# Changing a nanobody against S-adenosylmethionine decarboxylase proenzyme

The target is S-adenosylmethionine decarboxylase proenzyme from Pseudomonadota.

Target sequence: MNAPALPCPAVLGHHLLADLQGVASDLLADAALVERVLYQAAQAAGATVVDARFRHFGPGLGVTGVLLLKESHISIHTWPEYGFAAVDVFMCGAARPELAVEVMRAAFVPRTLTLRDQARGPAPG

Starting nanobody, numbered sequentially along the chain: EVQLAESGGGLVEPGGSLRLSCAASGRISDFKDTGWGRQAPGKQRELVATIFSSGIKFYVDSVKGRFTISRDNAKNTVYLQMNSLKPEDTAVYYCNALDSESPNYYEQSWGQGTQVTVSS

Backbone model:
Amino acid sequence: MNAPALPCPAVLGHHLLADLQGVASDLLADAALVERVLYQAAQAAGATVVDARFRHFGPGLGVTGVLLLKESHISIHTWPEYGFAAVDVFMCGAARPELAVEVMRAAFVPRTLTLRDQARGPAPG
Amino acid sequence: EVQLAESGGGLVEPGGSLRLSCAASGRISDFKDTGWGRQAPGKQRELVATIFSSGIKFYVDSVKGRFTISRDNAKNTVYLQMNSLKPEDTAVYYCNALDSESPNYYEQSWGQGTQVTVSS
């Protein structure tokens, strides 16, 4: 988009906050799995990974991680002790953040899911 | 709270086909997504297929190429066409919807389920 002619009601990106509940603890404590799932999620969304950082807090404990993307990011924090994962998917452009959430839903098999979808961008003029 | 009612389950031989239907009390065009999960005896409920409000579809690998999700907004119904059925597809199939709880906030709801049995 080189020359704006009219105010675009432009959403620059969508920030999906997904709370996954009722997830098996061993899935949430498996750092290699969590990392692999996030890479698969980025791929499904059509995003390009440029960097990653993951930290496992010990055997049986949670994982926190972030993928940096050309399209923004995906982050996760897991609490195996609660069967809970907090997921944050922010993507712009042609990427489809809902597909990233769906990959994570398929992999983690939560009993329930809640989702907040926040459009992000400059206020319309 | 949205109500979801599944129908179309039954007994079928391997290689056969079934079409599941899900009727919703709310307008399906207003849901963030709708879809299907399944639960086999002794296993966790797993996701099967999802159709987003945009029309984009998602399938788990075990059903790709055999199952097709679709929706009919005029009939307020979501369908799962299941072809080339295998014994491992035997499960209770549940419709789900990600419905608006408040502005920009969605919660997943599940139906009561319909039994699909694939056996010779």

All structures and binding effects described here come from computation rather than measurement.

## Lysine 32 to tyrosine, tyrosine 105 to glutamate, glutamine 108 to glutamate

Predicted affinity decreases sharply relative to the starting design, which remains the template. There, binder Lys32 in CDR1 forms a salt bridge with target Asp117. In CDR3, Tyr105 rests against target Thr114 and Arg116, and Gln108 shares a backbone hydrogen bond with target Leu113. The mutant cannot be placed reliably on the target, so the cause is unclear.

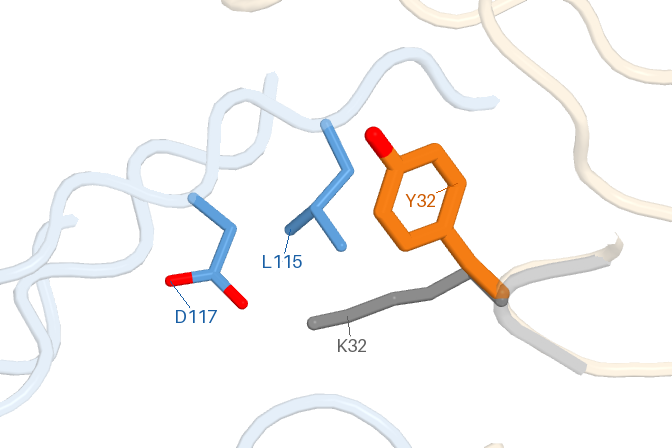
Lysine 32 (gray) to tyrosine (orange), overlaid on the template pose beside target Leu115 and Asp117 (blue). The close-ups each come from a single predicted structure, whose polar contacts are dashed; a bond that most other predictions lack is treated as absent in the text.

## Lysine 32 to tyrosine, isoleucine 56 to serine, tyrosine 105 to glutamate

This mutant is favored by the calculation and becomes the template. Binder Tyr32 gives up the salt bridge but lies against target Glu98 as well as Leu115 and Asp117. Binder Glu105 trades contact with target Thr114 for a salt bridge to Arg116. In CDR2, Ser56 only grazes target Arg96, whereas isoleucine met both Arg96 and Leu99.

The broad ring and new charge pair plausibly help. Both changes also occur in the previous mutant, so the difference between the two lies at binder positions 56 and 108.

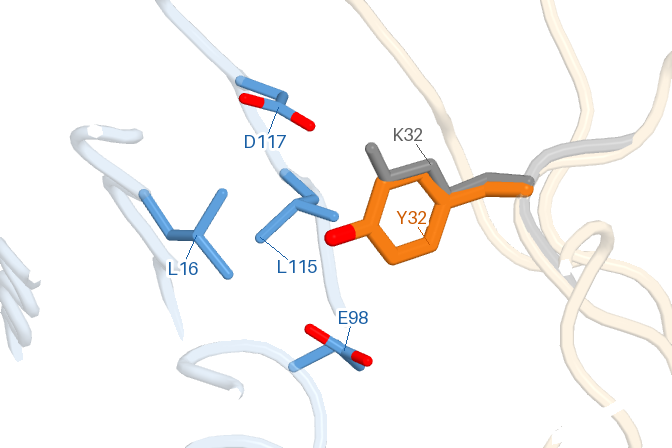
Lysine 32 to tyrosine, with target Leu16, Glu98, Leu115 and Asp117.

## Leucine 98 to glutamine, tyrosine 106 to phenylalanine

The calculation strongly disfavors this pair and finds no dependable pose. In the template's CDR3, Leu98 nestles against target Leu113 and Leu115, while Tyr106 contacts target Leu115 and pairs with its backbone. A polar glutamine probably suits these hydrophobic strand residues poorly, although losing the tyrosine hydroxyl may also matter.

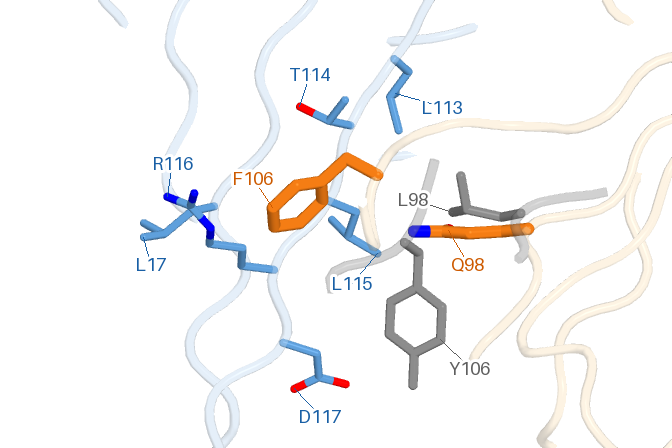
Leucine 98 to glutamine and tyrosine 106 to phenylalanine, overlaid along target Leu113 to Asp117.

## Tyrosine 32 to arginine, aspartate 33 to tryptophan, phenylalanine 58 to methionine

A large decrease in predicted affinity follows, with the binder's position uncertain. Template Phe58, in CDR2, covers Leu99, Glu102, Val103 and Ala106 on a target helix, and flexible methionine may cover them less well. The binder also loses the Tyr32 ring and the salt bridge from Asp33 to target Arg105, so several explanations compete.

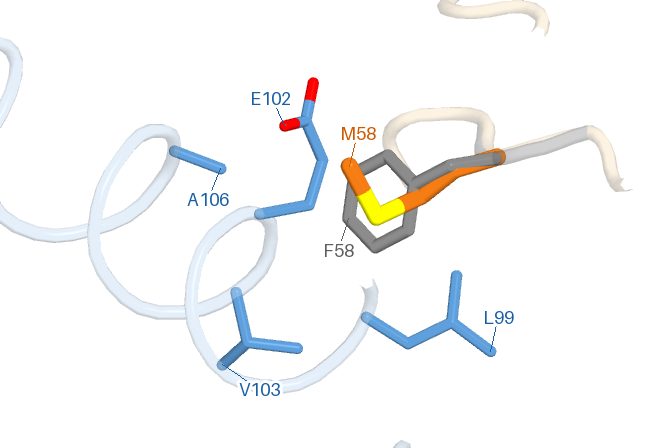
Phenylalanine 58 to methionine, overlaid beside target Leu99, Glu102, Val103 and Ala106.

## Aspartate 30 to serine, lysine 57 to isoleucine, glutamine 108 to glutamate

Predicted affinity increases, and all three changes enter the template. Where binder Gln108 bonded to the backbone of target Leu113, Glu108 forms a salt bridge with target Arg105. Binder Ile57 gains a light touch on target Leu99, and position 30 has no steady contact before or after.

Elsewhere, binder Ser54 and Ser56 gain hydrogen bonds to target Glu98, and framework Leu47 reaches target Arg105. The charge pair is an attractive explanation, but it is not isolated. The same glutamate appears in the first mutant, so its value may depend on context.

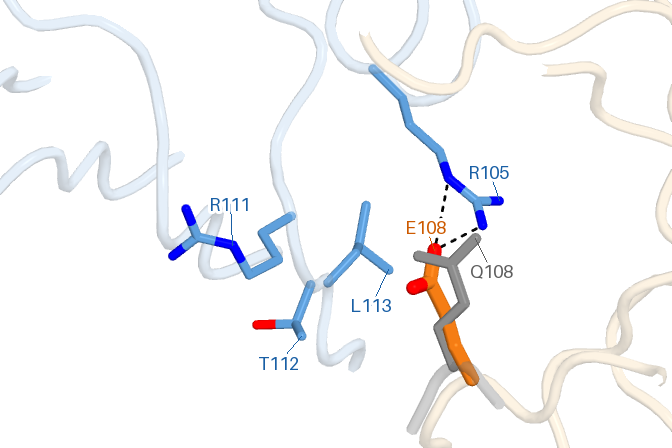
Glutamine 108 to glutamate, with target Arg105, Arg111, Thr112 and Leu113.

## Phenylalanine 58 to valine, glutamate 105 to phenylalanine

Predicted affinity is essentially unchanged, and the template stays. Binder Val58 keeps contact with target Glu102 but no longer reaches Val103 or Ala106. Binder Phe105 lies against target Thr114 and Arg116 without the salt bridge. Framework Arg45 gains a hydrogen bond to the backbone of target Pro110, while both serine bonds to target Glu98 disappear. Gains and losses may roughly cancel.

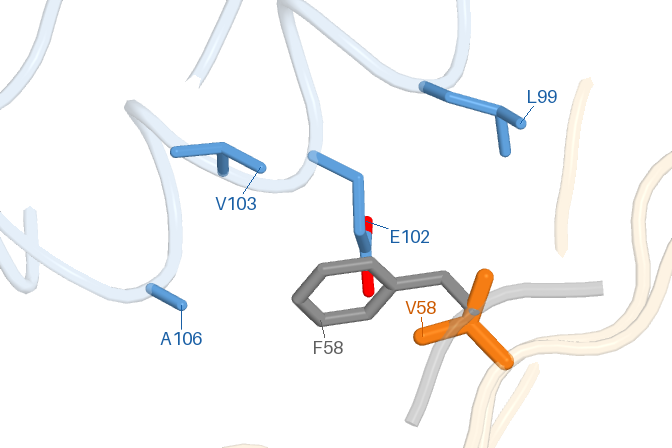
Phenylalanine 58 to valine, with target Leu99, Glu102, Val103 and Ala106.

## Tyrosine 32 to isoleucine, serine 54 to aspartate, asparagine 96 to alanine

This combination is heavily disfavored by the calculation, and no convincing complex emerges. Template Tyr32 now hydrogen-bonds to target Asp117, which an isoleucine side chain cannot do. Replacing binder Ser54 with aspartate puts a negative charge by target Glu98, probably turning a hydrogen bond into repulsion. Template Asn96 only brushes target Arg105.

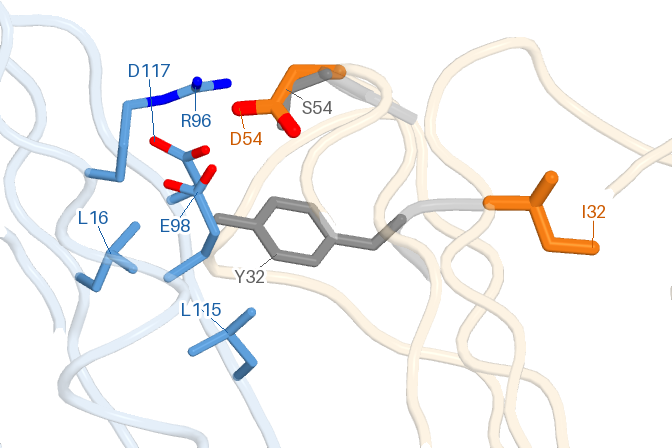
Tyrosine 32 to isoleucine and serine 54 to aspartate, overlaid near target Glu98, Leu115 and Asp117.

## Phenylalanine 52 to tyrosine, serine 54 to aspartate, tyrosine 106 to glutamate

Predicted affinity decreases steeply, leaving no trustworthy pose. Template Phe52 sits against target Glu98, Leu99 and Glu102, where an added hydroxyl may fit badly. Binder Asp54 again risks repelling target Glu98, and Glu106 replaces an aromatic partner of target Leu115 with a charged one.

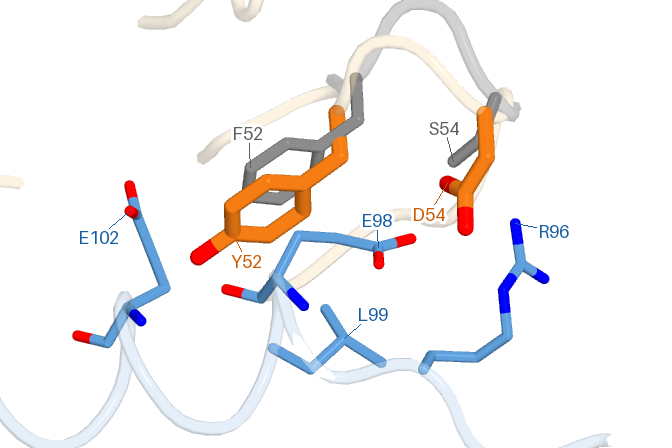
Phenylalanine 52 to tyrosine and serine 54 to aspartate, overlaid near target Glu98, Leu99 and Glu102.

## Leucine 98 to phenylalanine, glutamate 105 to valine

The mutant is strongly disfavored, and the calculation cannot settle its placement. Phenylalanine keeps binder position 98 hydrophobic but may be too bulky against target Leu113 and Leu115. Valine removes the salt bridge to target Arg116. Because the earlier Phe105 mutant tolerates that loss, suspicion leans toward position 98.

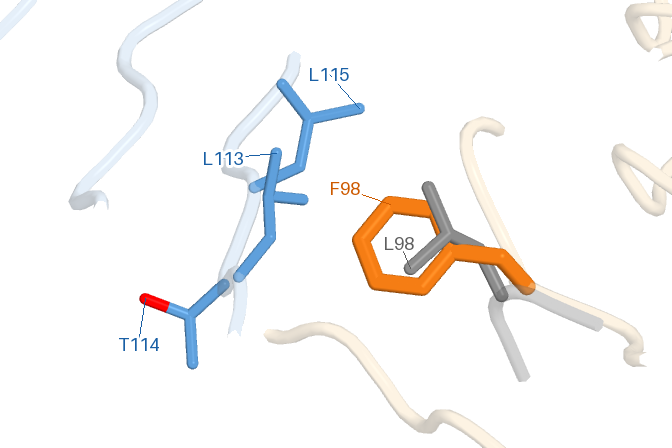
Leucine 98 to phenylalanine, overlaid beside target Leu113, Thr114 and Leu115.

## Phenylalanine 58 to serine, tyrosine 106 to lysine

Here predicted affinity decreases greatly, with no reliable arrangement of the chains. The binder loses two rings, one facing Glu102, Val103 and Ala106 on the target helix and one facing target Leu115. Small, polar serine and charged lysine probably make poor covers for these largely nonpolar patches.

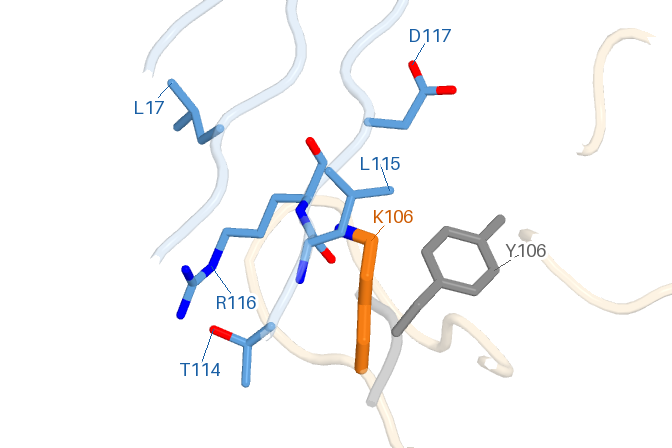
Tyrosine 106 to lysine, overlaid along target Thr114 to Asp117.

## Phenylalanine 52 to tryptophan, phenylalanine 58 to leucine, glutamate 107 to tyrosine

The calculation disfavors these changes by a wide margin. Binder Trp52 meets target Val103, Ala106 and Ala107, whereas phenylalanine met Glu98, Leu99 and Glu102. Binder Leu58 retains only target Glu102, Tyr107 loses the contact with target Thr114, and Tyr32 leaves target Glu98. The binder appears to slip along the helix, perhaps to accommodate the larger tryptophan.

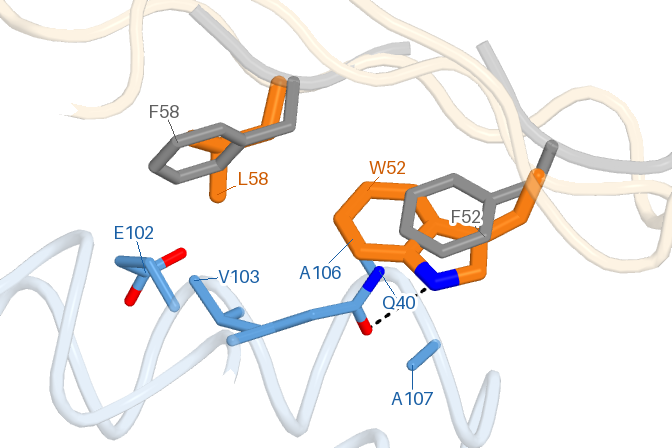
Phenylalanine 52 to tryptophan and phenylalanine 58 to leucine in the mutant pose, near target Glu102, Val103, Ala106 and Ala107.

## Tyrosine 32 to asparagine, serine 54 to glutamate, asparagine 96 to aspartate

Predicted affinity decreases markedly, and the pose is doubtful. Asparagine is probably too small to span target Glu98, Leu115 and Asp117 as binder Tyr32 does. Binder Glu54 would bring an acid toward target Glu98. Any attraction between binder Asp96 and target Arg105 seems insufficient to compensate.

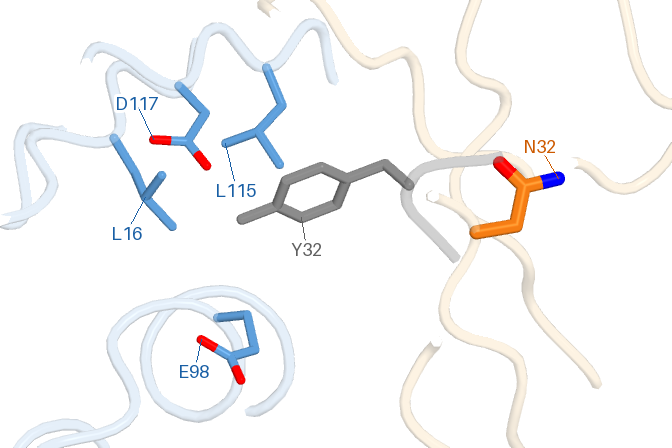
Tyrosine 32 to asparagine, with target Leu16, Glu98, Leu115 and Asp117.

## Threonine 50 to asparagine, asparagine 104 to leucine

This pair is strongly disfavored by the calculation, which yields no clear binding mode. Template Thr50 touches and hydrogen-bonds to target Glu102, a geometry that asparagine may not reproduce. Template Asn104 bonds to target Asp117 through backbone atoms, which leucine also has, making position 50 the likelier cause.

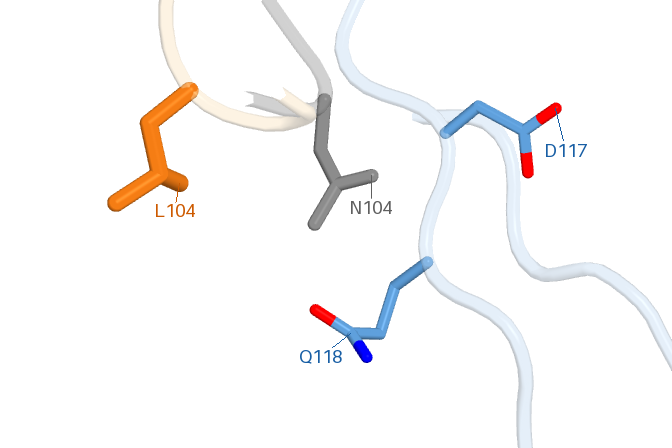
Asparagine 104 to leucine, overlaid beside target Asp117 and Gln118.

## Threonine 50 to glutamate, phenylalanine 58 to leucine, asparagine 96 to tyrosine

Again predicted affinity decreases sharply, without a credible pose. Binder Glu50 would confront target Glu102 with a like charge in place of threonine's hydroxyl. Binder Leu58 offers the helix less surface than phenylalanine, and Tyr96 may crowd target Arg105.

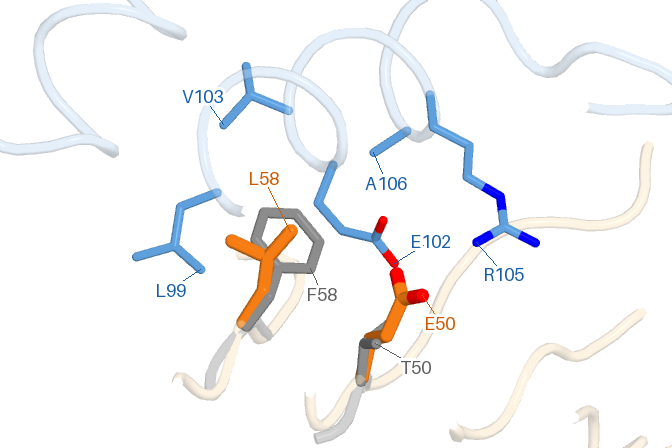
Threonine 50 to glutamate and phenylalanine 58 to leucine, overlaid near target Glu102, Val103 and Ala106.

## Tyrosine 32 to phenylalanine, serine 56 to leucine

The calculation heavily disfavors this mutant and leaves its orientation unresolved. Each change removes a hydroxyl: in the template, Tyr32 hydrogen-bonds to target Asp117, and Ser56 to target Glu98. Both carboxylates would lose a partner, and leucine may also be too large where serine fits against target Glu98 and Leu99.

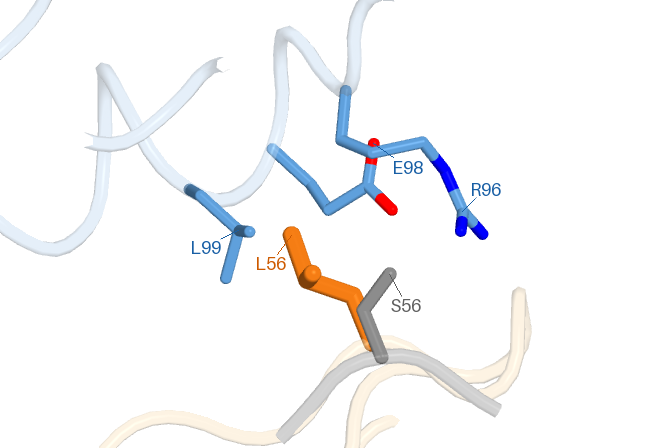
Serine 56 to leucine, overlaid beside target Arg96, Glu98 and Leu99.

## Tyrosine 32 to arginine, leucine 98 to arginine

Predicted affinity decreases greatly, and the binder adopts a different pose. Binder Arg98 abandons target Leu113 and Leu115 for a salt bridge with target Asp30 and contact with target Ala32. Binder Arg32 loses tyrosine's partners and merely skims target Asp30. A new salt bridge apparently cannot repay the loss of the original packing.

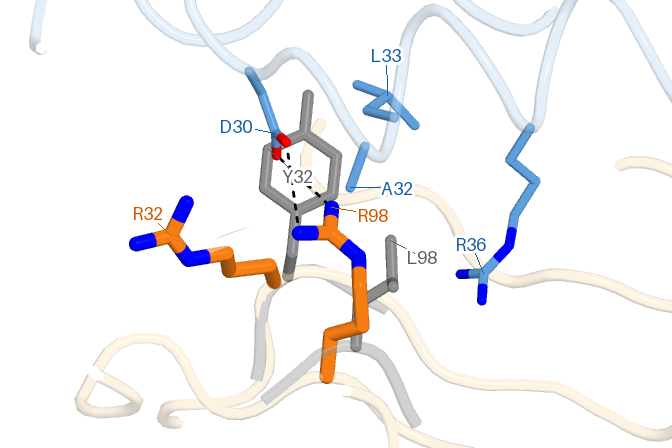
Tyrosine 32 to arginine and leucine 98 to arginine in the mutant pose, near target Asp30 and Ala32.

## Aspartate 33 to serine, glutamate 101 to threonine

These changes are favored by the calculation, and both join the template. Binder Asp33 sits near the like-charged target Glu102 and, by this stage, no longer bridges to target Arg105. Serine removes that repulsion without making a steady contact. Binder position 101 has no lasting contact as either residue. Charge relief is a reasonable inference, though the two changes are not separated.

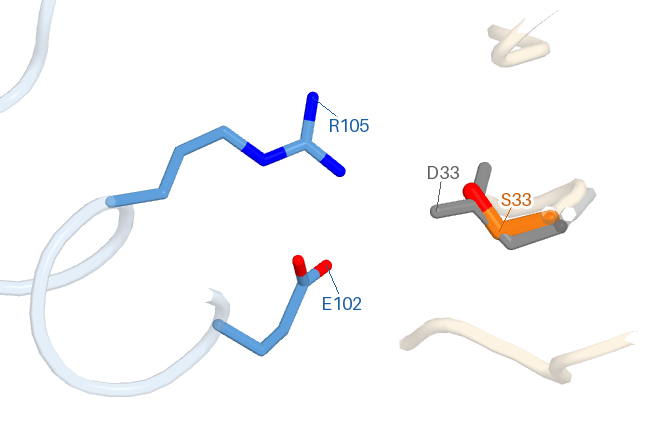
Aspartate 33 to serine, with target Glu102 and Arg105.

## Serine 56 to lysine, asparagine 104 to leucine

Predicted affinity decreases, so neither change is kept. Binder Leu104 preserves the backbone bond to target Asp117. Binder Lys56, however, gives up serine's contacts with target Glu98 and Leu99 and lies against the positive target Arg96. Binder Ser54 also loses its bond to target Glu98, and Leu47 its contact with target Arg105. This pattern points toward position 56.

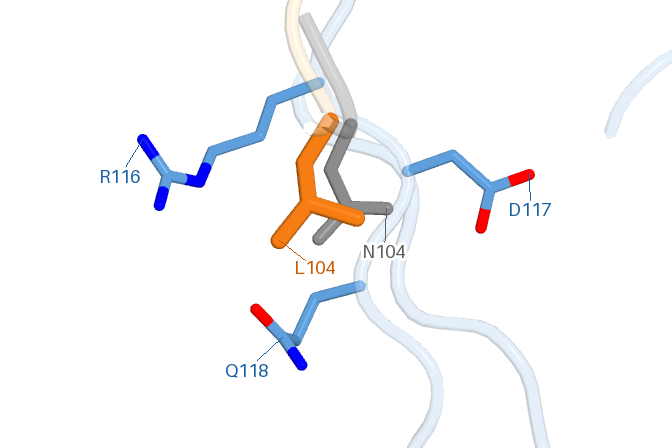
Asparagine 104 to leucine, with target Arg116, Asp117 and Gln118.

## The resulting design

The best design is the template formed by aspartate 33 to serine and glutamate 101 to threonine. It also carries Ser30, Tyr32, Ser56, Ile57, Glu105 and Glu108. The calculation favors it far above the start and models its interface with confidence.

Final sequence: EVQLAESGGGLVEPGGSLRLSCAASGRISSFYSTGWGRQAPGKQRELVATIFSSGSIFYVDSVKGRFTISRDNAKNTVYLQMNSLKPEDTAVYYCNALDSTSPNEYEESWGQGTQVTVSS

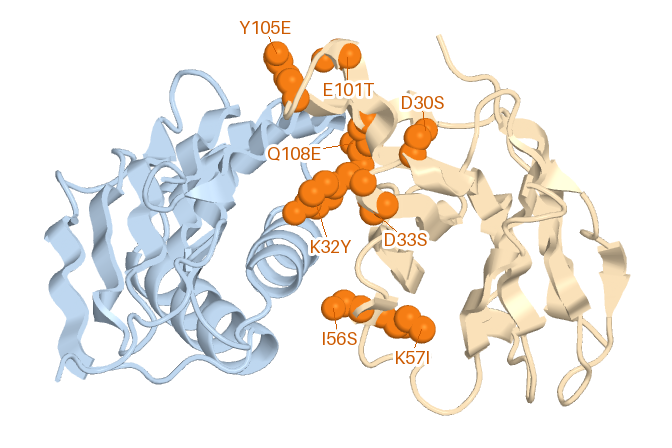
The final complex, with the target pale blue, the binder pale orange and changed side chains as orange spheres.

## What this target wants from a binder

Along the target helix, the predictions favor hydrophobic packing from binder Leu47, Phe52 and Phe58, although valine at 58 is tolerated in one combination. They also favor small hydroxyl residues facing the helix's acids: binder Thr50 for target Glu102, and binder Ser54 and Ser56 for target Glu98.

Along the target strand, the favored design pairs the backbones of binder residues 104, 106 and 108 with target Asp117, Leu115 and Leu113, respectively. Binder Leu98 and Tyr106 cover the strand's leucines, while Tyr32 spans helix and strand and hydrogen-bonds to target Asp117. Binder Glu105 and Glu108 complement target Arg116 and Arg105.

The predictions argue against acids at binder positions 33, 50 and 54, leucine or lysine at 56, larger rings at 52, charges at 106, and replacing Tyr32 or Leu98. Because every mutant combines changes, these preferences remain inferences about individual positions.